The target was the acyl carrier protein from Micromonospora.

Target sequence: MELAETLREAVAMLVMTEPEEIGLDTSFAELGVDSLGRLELIALVEQHLGRILPENQTPELDTINEVVKFAESLAAA

Starting minibinder sequence: NRIVERMLREFRRRVKAVPVEEIKALKEEFARLLAEELKRAGYTARQVKRLVVAGLQAFRYIGYEAYKEKKRRARRSGEGPQ

Here is the predicted structure of the unmutated complex.
């Protein structure tokens, strides 16, 4: 499963709605994702990449697409 | 992790017993109590964070399962005379 779809399904579960209601460019604040939920999404990125991300090295990420782009930049390195 | 597993079992029952709108408060309580119990058990701050996040991932499935079950029951009731 692609990372974007994994994140979309996770966000849907976090905010208790259907995956198709989750916009990939909608801000996490607008979607209703809280700070605990953001920790879960970062953990999903770590699982996808097979590596642990240092706490202070994640840029401010506000949408699913931004998270995916960040993850892709790390994989290319 | 025995602590995480026990807490998830206890909270699974509570999640099933409350309305959907109360599940967020249970998630917050779960995270707080789990962190406290892990600290008392002697886990380092980093271990506590990782274990709490792992617990939250499992809690998300428990909560969503309960949400889907409650939504399914509400839809059946709403389809009555219509």
């Amino acid at each position: 499963m692609e990372l974007a779809e994994t994140l979309r399904e996770a966000v849907a579960m976090l905010v208790m709605t259907e995956p198709e209601e989750i916009g990939l460019d909608t801000s996490f604040a607008e979607l209703g994702v809280d700070s605990l939920g953001r920790l879960e999404l970062i953990a999903l990125v770590e699982q996808h990449l097979g590596r642990i991300l240092p706490e202070n090295q994640t840029p401010e990420l506000d949408t699913i697409n931004e998270v995916v782009k960040f993850a892709e930049s790390l994989a290319a390195a | 992790n025995r602590i995480v597993e026990r807490m998830l079992r206890e909270f699974r029952r509570r999640v099933k017993a409350v309305p959907v709108e109360e599940i967020k408060a249970l998630k917050e309580e779960f995270a707080r109590l789990l962190a406290e119990e892990l600290k008392r058990a002697g886990y380092t701050a980093r271990q506590v964070k990782r274990l709490v996040v792992a617990g939250l991932q499992a809690f998300r499935y428990i909560g969503y399962e309960a949400y889907k079950e409650k939504k399914r029951r509400a839809r059946r009731s709403g389809e009555g005379p219509q």

All structures and binding changes described here were computed predictions, not measurements.

## Design 1: Gln57Met, Gly80Ser

Swapping Gln57Met and Gly80Ser into the starting binder was favored by the calculation. On binder helix 3, Gln57 had hydrogen-bonded to target Gln47, whereas methionine lay against target Glu40, Ala43 and Leu44. Loop position 80 had no lasting contact before or after, so the new nonpolar packing was the likelier cause, although neither swap was tested alone. This design became the parent sequence.

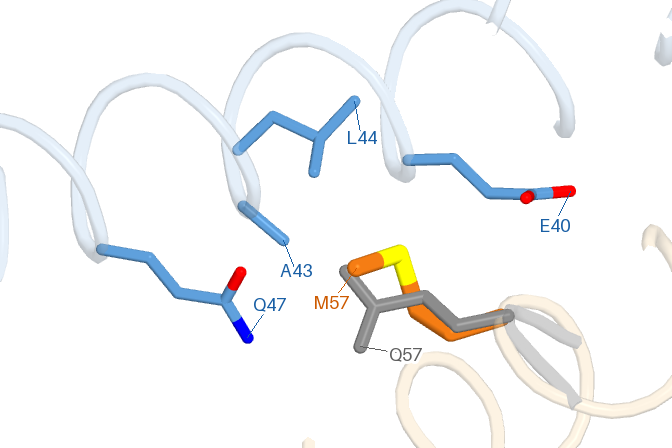
Gln57Met, with the old side chain in gray, the new one in orange, and target Glu40, Ala43, Leu44 and Gln47 in blue. In every panel, a dashed line is a polar contact in that particular model; the text goes by what most predictions agree on, which may be fewer bonds.

## Design 2: Val20Met, Met57Gln, Tyr64Ile

Together, Val20Met, Met57Gln and Tyr64Ile were predicted to be severely damaging, and the parent sequence was kept. The variant could not be placed reliably on the target. In the parent, binder Val20 and Tyr64 both touched target Met16, and Tyr64 also met target Met13 and hydrogen-bonded to the Thr17 backbone. An isoleucine side chain cannot make that bond.

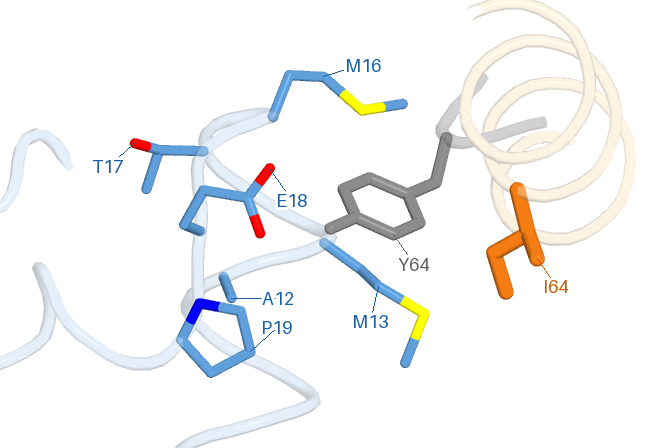
Tyr64Ile beside target Met13, Met16 and Thr17.

## Design 3: Arg60His, Tyr64Phe, Tyr67Ser

The calculation strongly disfavored Arg60His with Tyr64Phe and Tyr67Ser. Binder Arg60 had lain across target Ala10, Met13 and Leu14 while forming a salt bridge with Glu40, and binder Tyr67 had covered target Met16 and Thr17. No dependable complex emerged, but shortening three side chains on one face of helix 3 plausibly cost both packing and polar bonds.

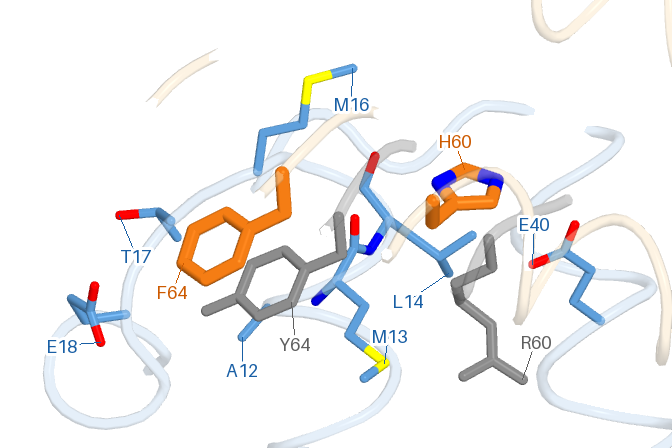
Arg60His and Tyr64Phe near target Met13, Leu14, Met16, Thr17 and Glu40.

## Design 4: Ala31Ile, Leu56Lys

Ala31Ile and Leu56Lys were predicted to be highly damaging. In the parent, binder Leu56 rested on target Leu36 and Glu40, while Ala31 on binder helix 2 only grazed that leucine. The new arrangement was uncertain. Lysine might seem a natural partner for glutamate, but its charge may have been poorly accommodated beside target Leu36.

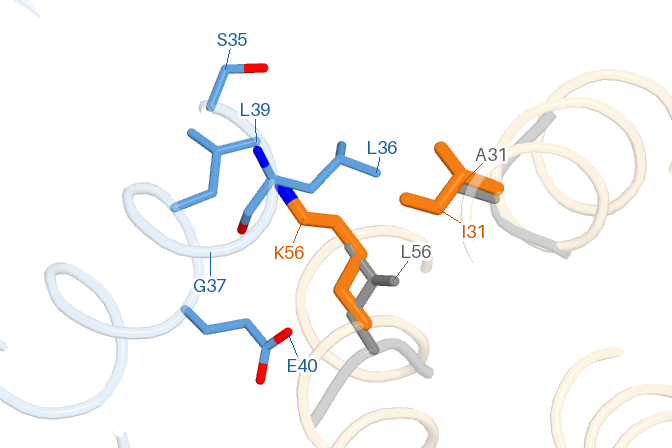
Leu56Lys and Ala31Ile, overlaid on the parent's pose, with target Leu36, Leu39 and Glu40.

## Design 5: Val20Asn, Tyr67Val

The pair Val20Asn and Tyr67Val was heavily disfavored. Polar Asn20 scarcely reached target Met16, and the smaller Val67 kept that methionine but lost target Thr17. Binder Tyr64, though unchanged, also lost its packing on target Met16 and its bond to the Thr17 backbone. This suggested that the binder residues around this target loop supported one another.

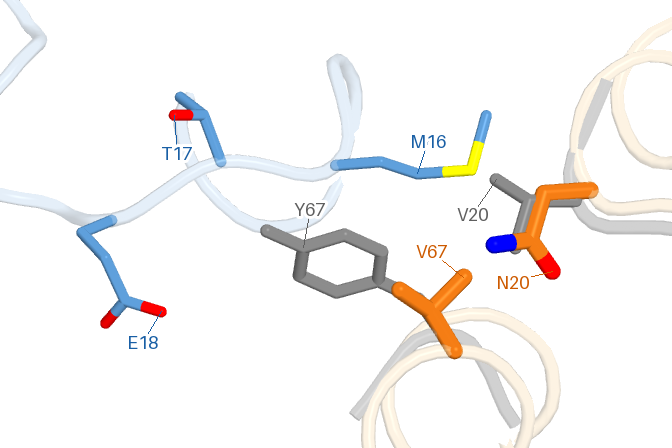
Tyr67Val and Val20Asn around target Met16, Thr17 and Glu18.

## Design 6: Met57Lys, Tyr64Phe

Combining Met57Lys with Tyr64Phe was predicted to do severe damage. Lysine only brushed target Glu40 and Gln47, giving up methionine's packing. Phenylalanine, lacking the tyrosine hydroxyl, kept only target Met13. Elsewhere, binder Ala31 gained contact with target Leu36, but binder Lys27, Val53 and Arg60 lost target Glu40, Leu39 and Ala10, respectively. The disturbance thus spread beyond the swapped sites.

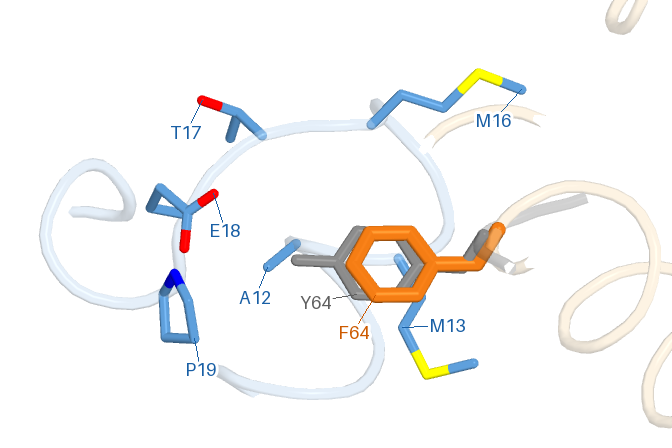
Tyr64Phe facing target Met13, Met16 and Thr17.

## Design 7: Val53Met, Met57Asn, Lys71Thr

Val53Met, Met57Asn and Lys71Thr were disfavored as a group. Binder Met53 kept valine's contact with target Leu39 and added Glu40. However, the short, polar Asn57 made only glancing contact with target Leu44, and Thr71 gave up lysine's salt bridge to target Glu18. The losses apparently outweighed the added packing.

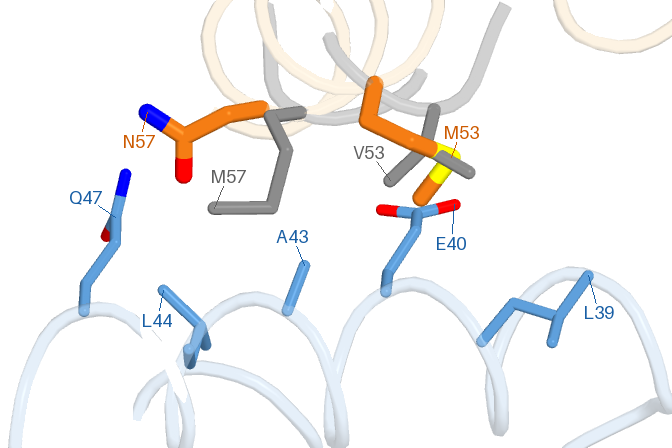
Val53Met and Met57Asn along target Leu39, Glu40, Ala43 and Leu44.

## Design 8: Lys27Arg, Lys39Ala, Glu65Ala

Lys27Arg, Lys39Ala and Glu65Ala were predicted to be advantageous, and all three joined the parent sequence. On binder helix 2, Arg27 preserved the salt bridges to target Asp34 and Glu40 but lost lysine's packing against target Leu36. Arginine's broad guanidinium group may have spanned the carboxylates better. Binder positions 39 and 65 had no persistent target contact either way, so the contacts did not settle where the gain arose.

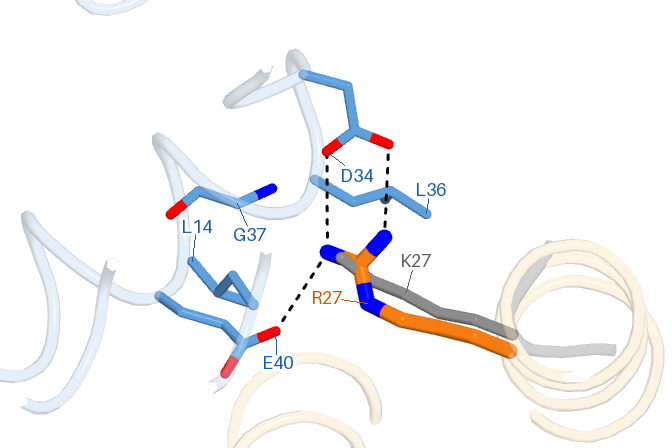
Lys27Arg with target Asp34, Leu36 and Glu40.

## Design 9: Tyr64Phe, Lys68Pro

Against the new parent, Tyr64Phe with Lys68Pro was strongly disfavored. Binder Phe64 retained target Met13 but lost Met16 and the Thr17 backbone bond, and binder Val20 also left that Met16. Pro68 lost lysine's faint contact with target Glu18. Because proline lacks a backbone amide hydrogen, it may also have distorted helix 3.

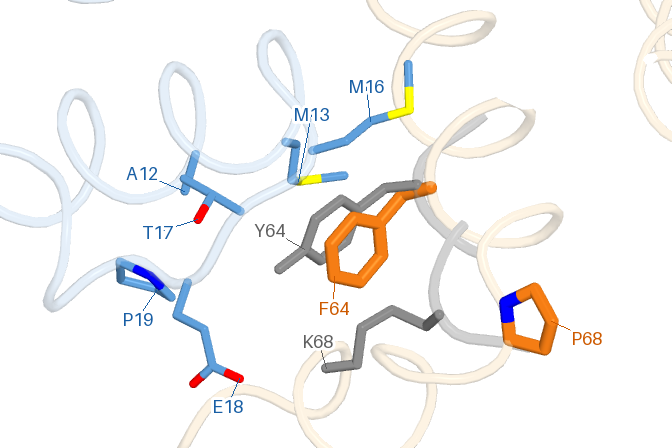
Tyr64Phe and Lys68Pro near target Met13, Met16, Thr17 and Glu18.

## Design 10: Arg27Pro, Arg60Lys

Severe damage was predicted for Arg27Pro and Arg60Lys. Both binder arginines had formed salt bridges to target Glu40, and the variant had no trustworthy placement. Proline removed one charge and probably strained helix 2. Lysine kept the other charge, though it may not have reproduced arginine's fit over target Ala10, Met13 and Leu14.

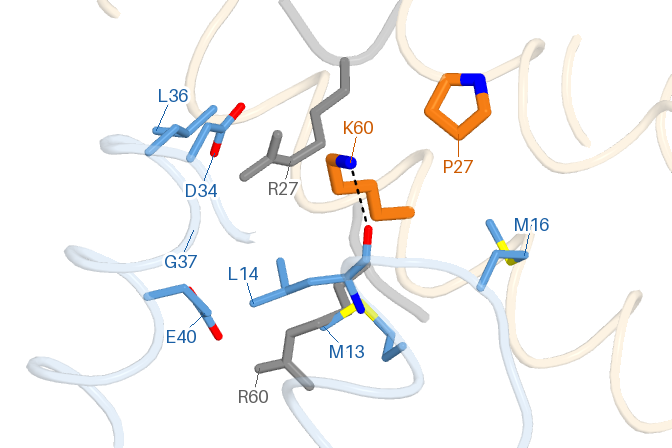
Arg60Lys and Arg27Pro with target Met13, Leu14, Asp34 and Glu40.

## Design 11: Tyr64Met, Tyr67Met

The double swap Tyr64Met and Tyr67Met was disfavored by a wide margin. The binding geometry was left unresolved. In the parent, both rings lay against target Met16 and engaged Thr17. Methionine is hydrophobic but has neither a rigid ring nor a hydroxyl, suggesting that nonpolar character alone was insufficient here.

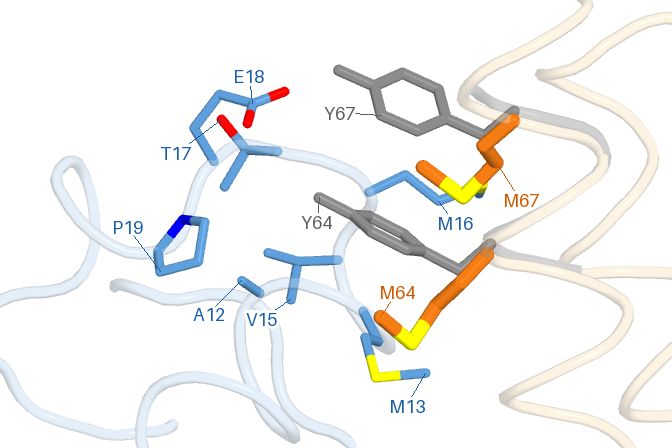
Tyr64Met and Tyr67Met, superimposed on the parent's pose, beside target Met13, Met16 and Thr17.

## Design 12: Ala31Met, Leu56Asp

Ala31Met plus Leu56Asp was predicted to be very damaging. With no credible model of the complex, only the parent's contacts offered clues. Aspartate would have put a negative charge beside target Glu40 and removed nonpolar surface from against Leu36. A larger residue at binder position 31 might also have crowded that leucine.

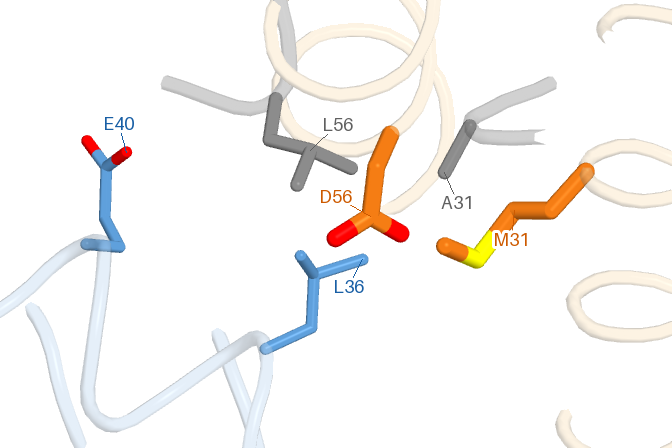
Leu56Asp and Ala31Met next to target Leu36 and Glu40.

## Design 13: Val20Trp, Arg50Met

The calculation disfavored Val20Trp with Arg50Met. Tryptophan still touched target Met16 but found no new partner, while Met50 lost the contact that arginine had made with target Ile52. Binder Lys49 gained packing against target Glu55, and binder Tyr67 lost target Thr17. The bulky indole may have shifted the fit around that loop.

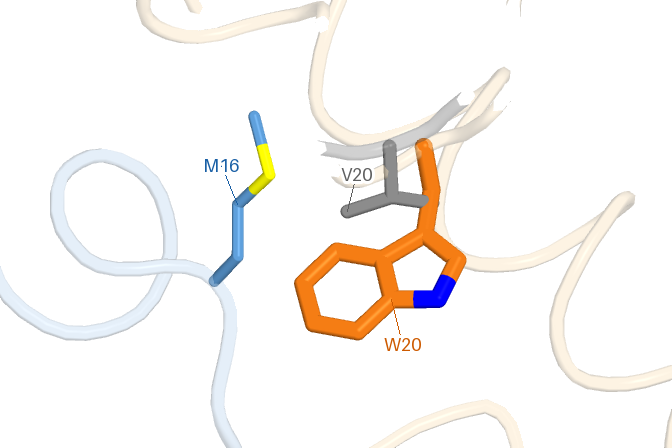
Val20Trp beside target Met16.

## Design 14: Met57Ala, Tyr61Trp

Met57Ala and Tyr61Trp were predicted to be damaging. Alanine hardly reached target Glu40 and lost Ala43 and Leu44 altogether, while Trp61 met target Met13 just as tyrosine had. The lost packing at binder position 57 was the more evident explanation, although a cost from the larger ring could not be excluded.

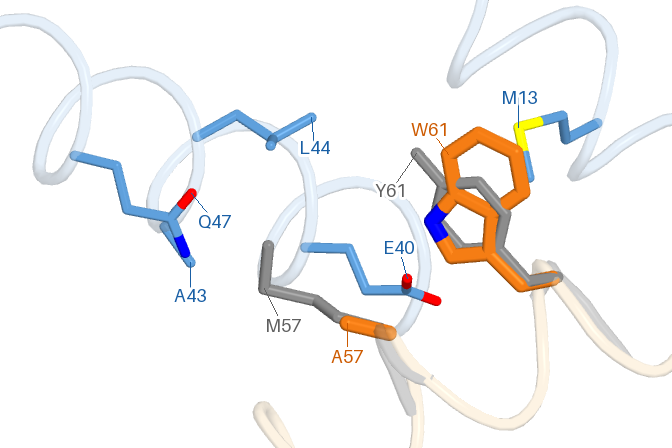
Met57Ala and Tyr61Trp with target Met13, Glu40, Ala43 and Leu44.

## Design 15: Ile23Val, Arg50Phe, Tyr64Arg

The set Ile23Val, Arg50Phe and Tyr64Arg was strongly disfavored. Its position on the target was too uncertain to assign contacts. Valine shortened a side chain that had touched target Met16, and phenylalanine replaced the partner of target Ile52. Arg64 put a flexible, charged group where a ring had met target Met13 and Met16, probably a poor match.

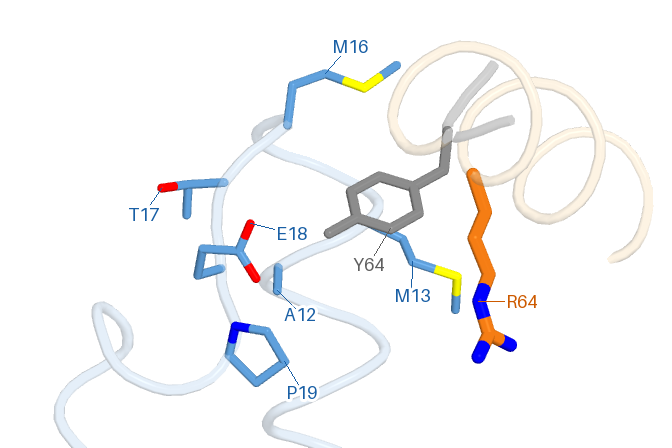
Tyr64Arg near target Met13, Met16, Thr17 and Glu18.

## Design 16: Glu28Ile, Leu56Tyr

Glu28Ile with Leu56Tyr was predicted to be severely damaging. Ile28 removed a negative charge near target Asp34. Tyr56 kept the packing against target Leu36 and Glu40 and added a hydrogen bond to Asp34, while binder Arg60 gained packing on target Glu40. These seemingly helpful contacts did not explain the outcome.

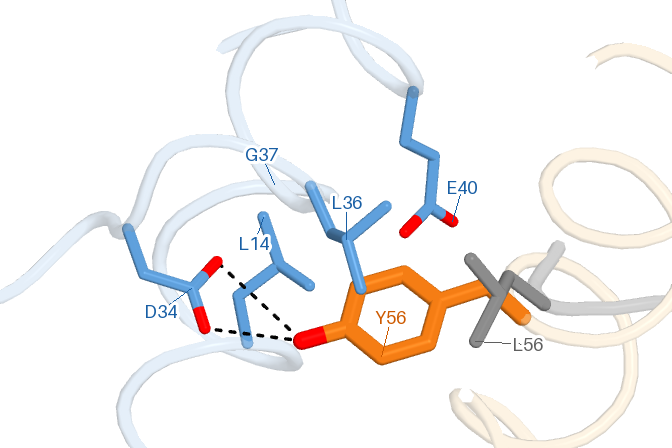
Leu56Tyr among target Asp34, Leu36 and Glu40.

## Design 17: Leu56Asn, Tyr64Phe

The calculation heavily disfavored Leu56Asn and Tyr64Phe. Asn56 stayed against target Leu36 and Glu40 and hydrogen-bonded to the latter, which binder Val53 now also touched. Phe64 kept target Met13 and Met16 but lost the Thr17 backbone bond, and binder Tyr67 lost that threonine too. Every Phe64 variant had lacked this bond, pointing to a role for the hydroxyl, though each carried other swaps.

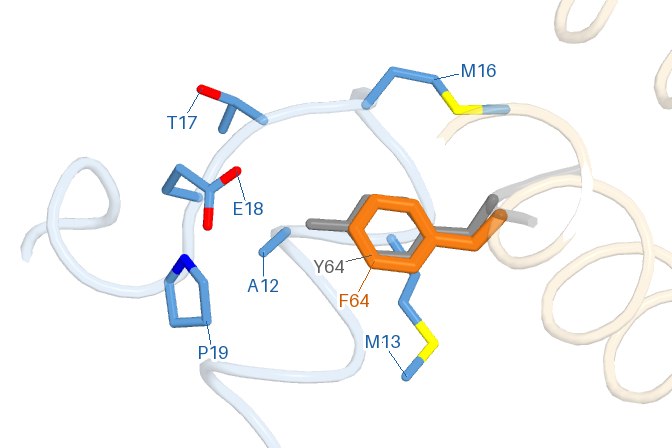
Tyr64Phe alongside target Met13, Met16 and Thr17.

## Design 18: Arg27Gln, Arg50Gln

Arg27Gln and Arg50Gln were predicted to be highly damaging. Neutral Gln27 lost the salt bridges to target Asp34 and Glu40 and merely skimmed Met16, while Gln50 left target Ile52. Binder Val53 and Arg60 gained packing on target Glu40, but binder Val20, Arg60 and Tyr67 lost target Met16, Ala10 and Thr17, respectively. Charge pairing may have helped align the whole interface.

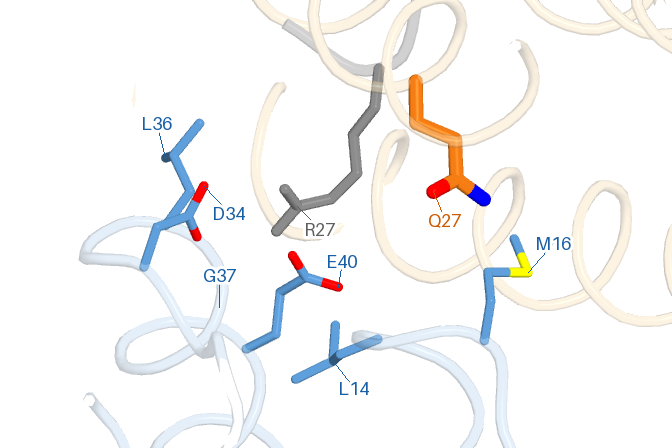
Arg27Gln with target Met16, Asp34 and Glu40.

## Design 19: Arg27Asn, Arg50Leu, Leu56Phe

Arg27Asn, Arg50Leu and Leu56Phe were strongly disfavored. No reliable bound arrangement was found. The swaps removed two positive charges facing an acidic target, including the partner of target Asp34 and Glu40, and the ring at binder position 56 may have fitted poorly against target Leu36.

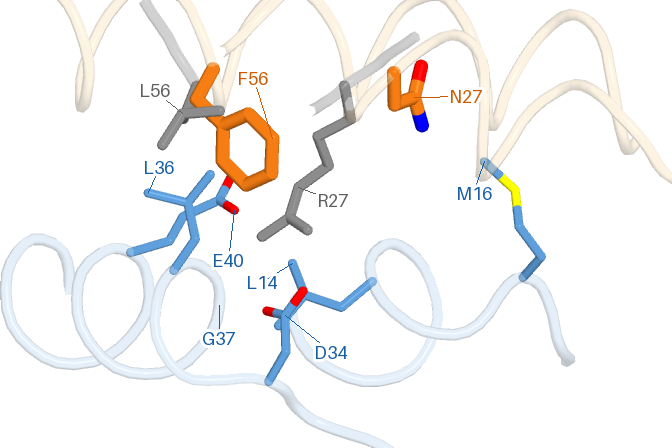
Leu56Phe and Arg27Asn near target Asp34, Leu36 and Glu40.

## The resulting binder

Design 8 was the best overall, with a confidently modelled interface, and was favored over the starting sequence. It carried Lys27Arg, Lys39Ala, Gln57Met, Glu65Ala and Gly80Ser.

Final sequence: NRIVERMLREFRRRVKAVPVEEIKALREEFARLLAEELARAGYTARQVKRLVVAGLMAFRYIGYAAYKEKKRRARRSGESPQ

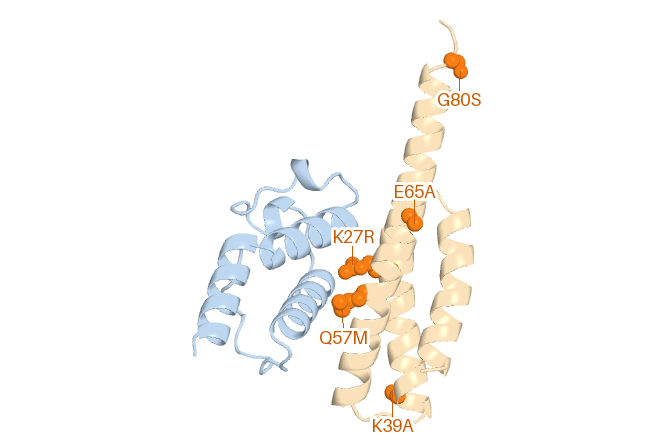
The final complex, with the target in pale blue, the binder in pale orange and side chains that differ from the start as orange spheres.

Because every design combined swaps, the preferences at single positions remained inferences. The predictions favored positive binder residues opposite the target's acids: Arg27 facing Asp34 and Glu40, and Arg60 sharing Glu40 while covering target Ala10, Met13 and Leu14. Binder Lys49 and Lys71 added salt bridges to target Glu55 and Glu18.

Along the target helix from Leu36 to Leu44, the predictions favored nonpolar, nonaromatic side chains, especially binder Leu56 and the long Met57, with Val53 alongside. Around target Met13, Met16 and Thr17, they favored compact binder Val20 and Ile23 and the rings of Tyr61, Tyr64 and Tyr67, with Tyr64 bonding to the target backbone.

The predictions argued against removing the charge at binder position 27, replacing Arg60, Tyr64 or Tyr67, putting polar, charged or aromatic residues at 56, using short or polar ones at 57, or introducing proline into the contacting helices.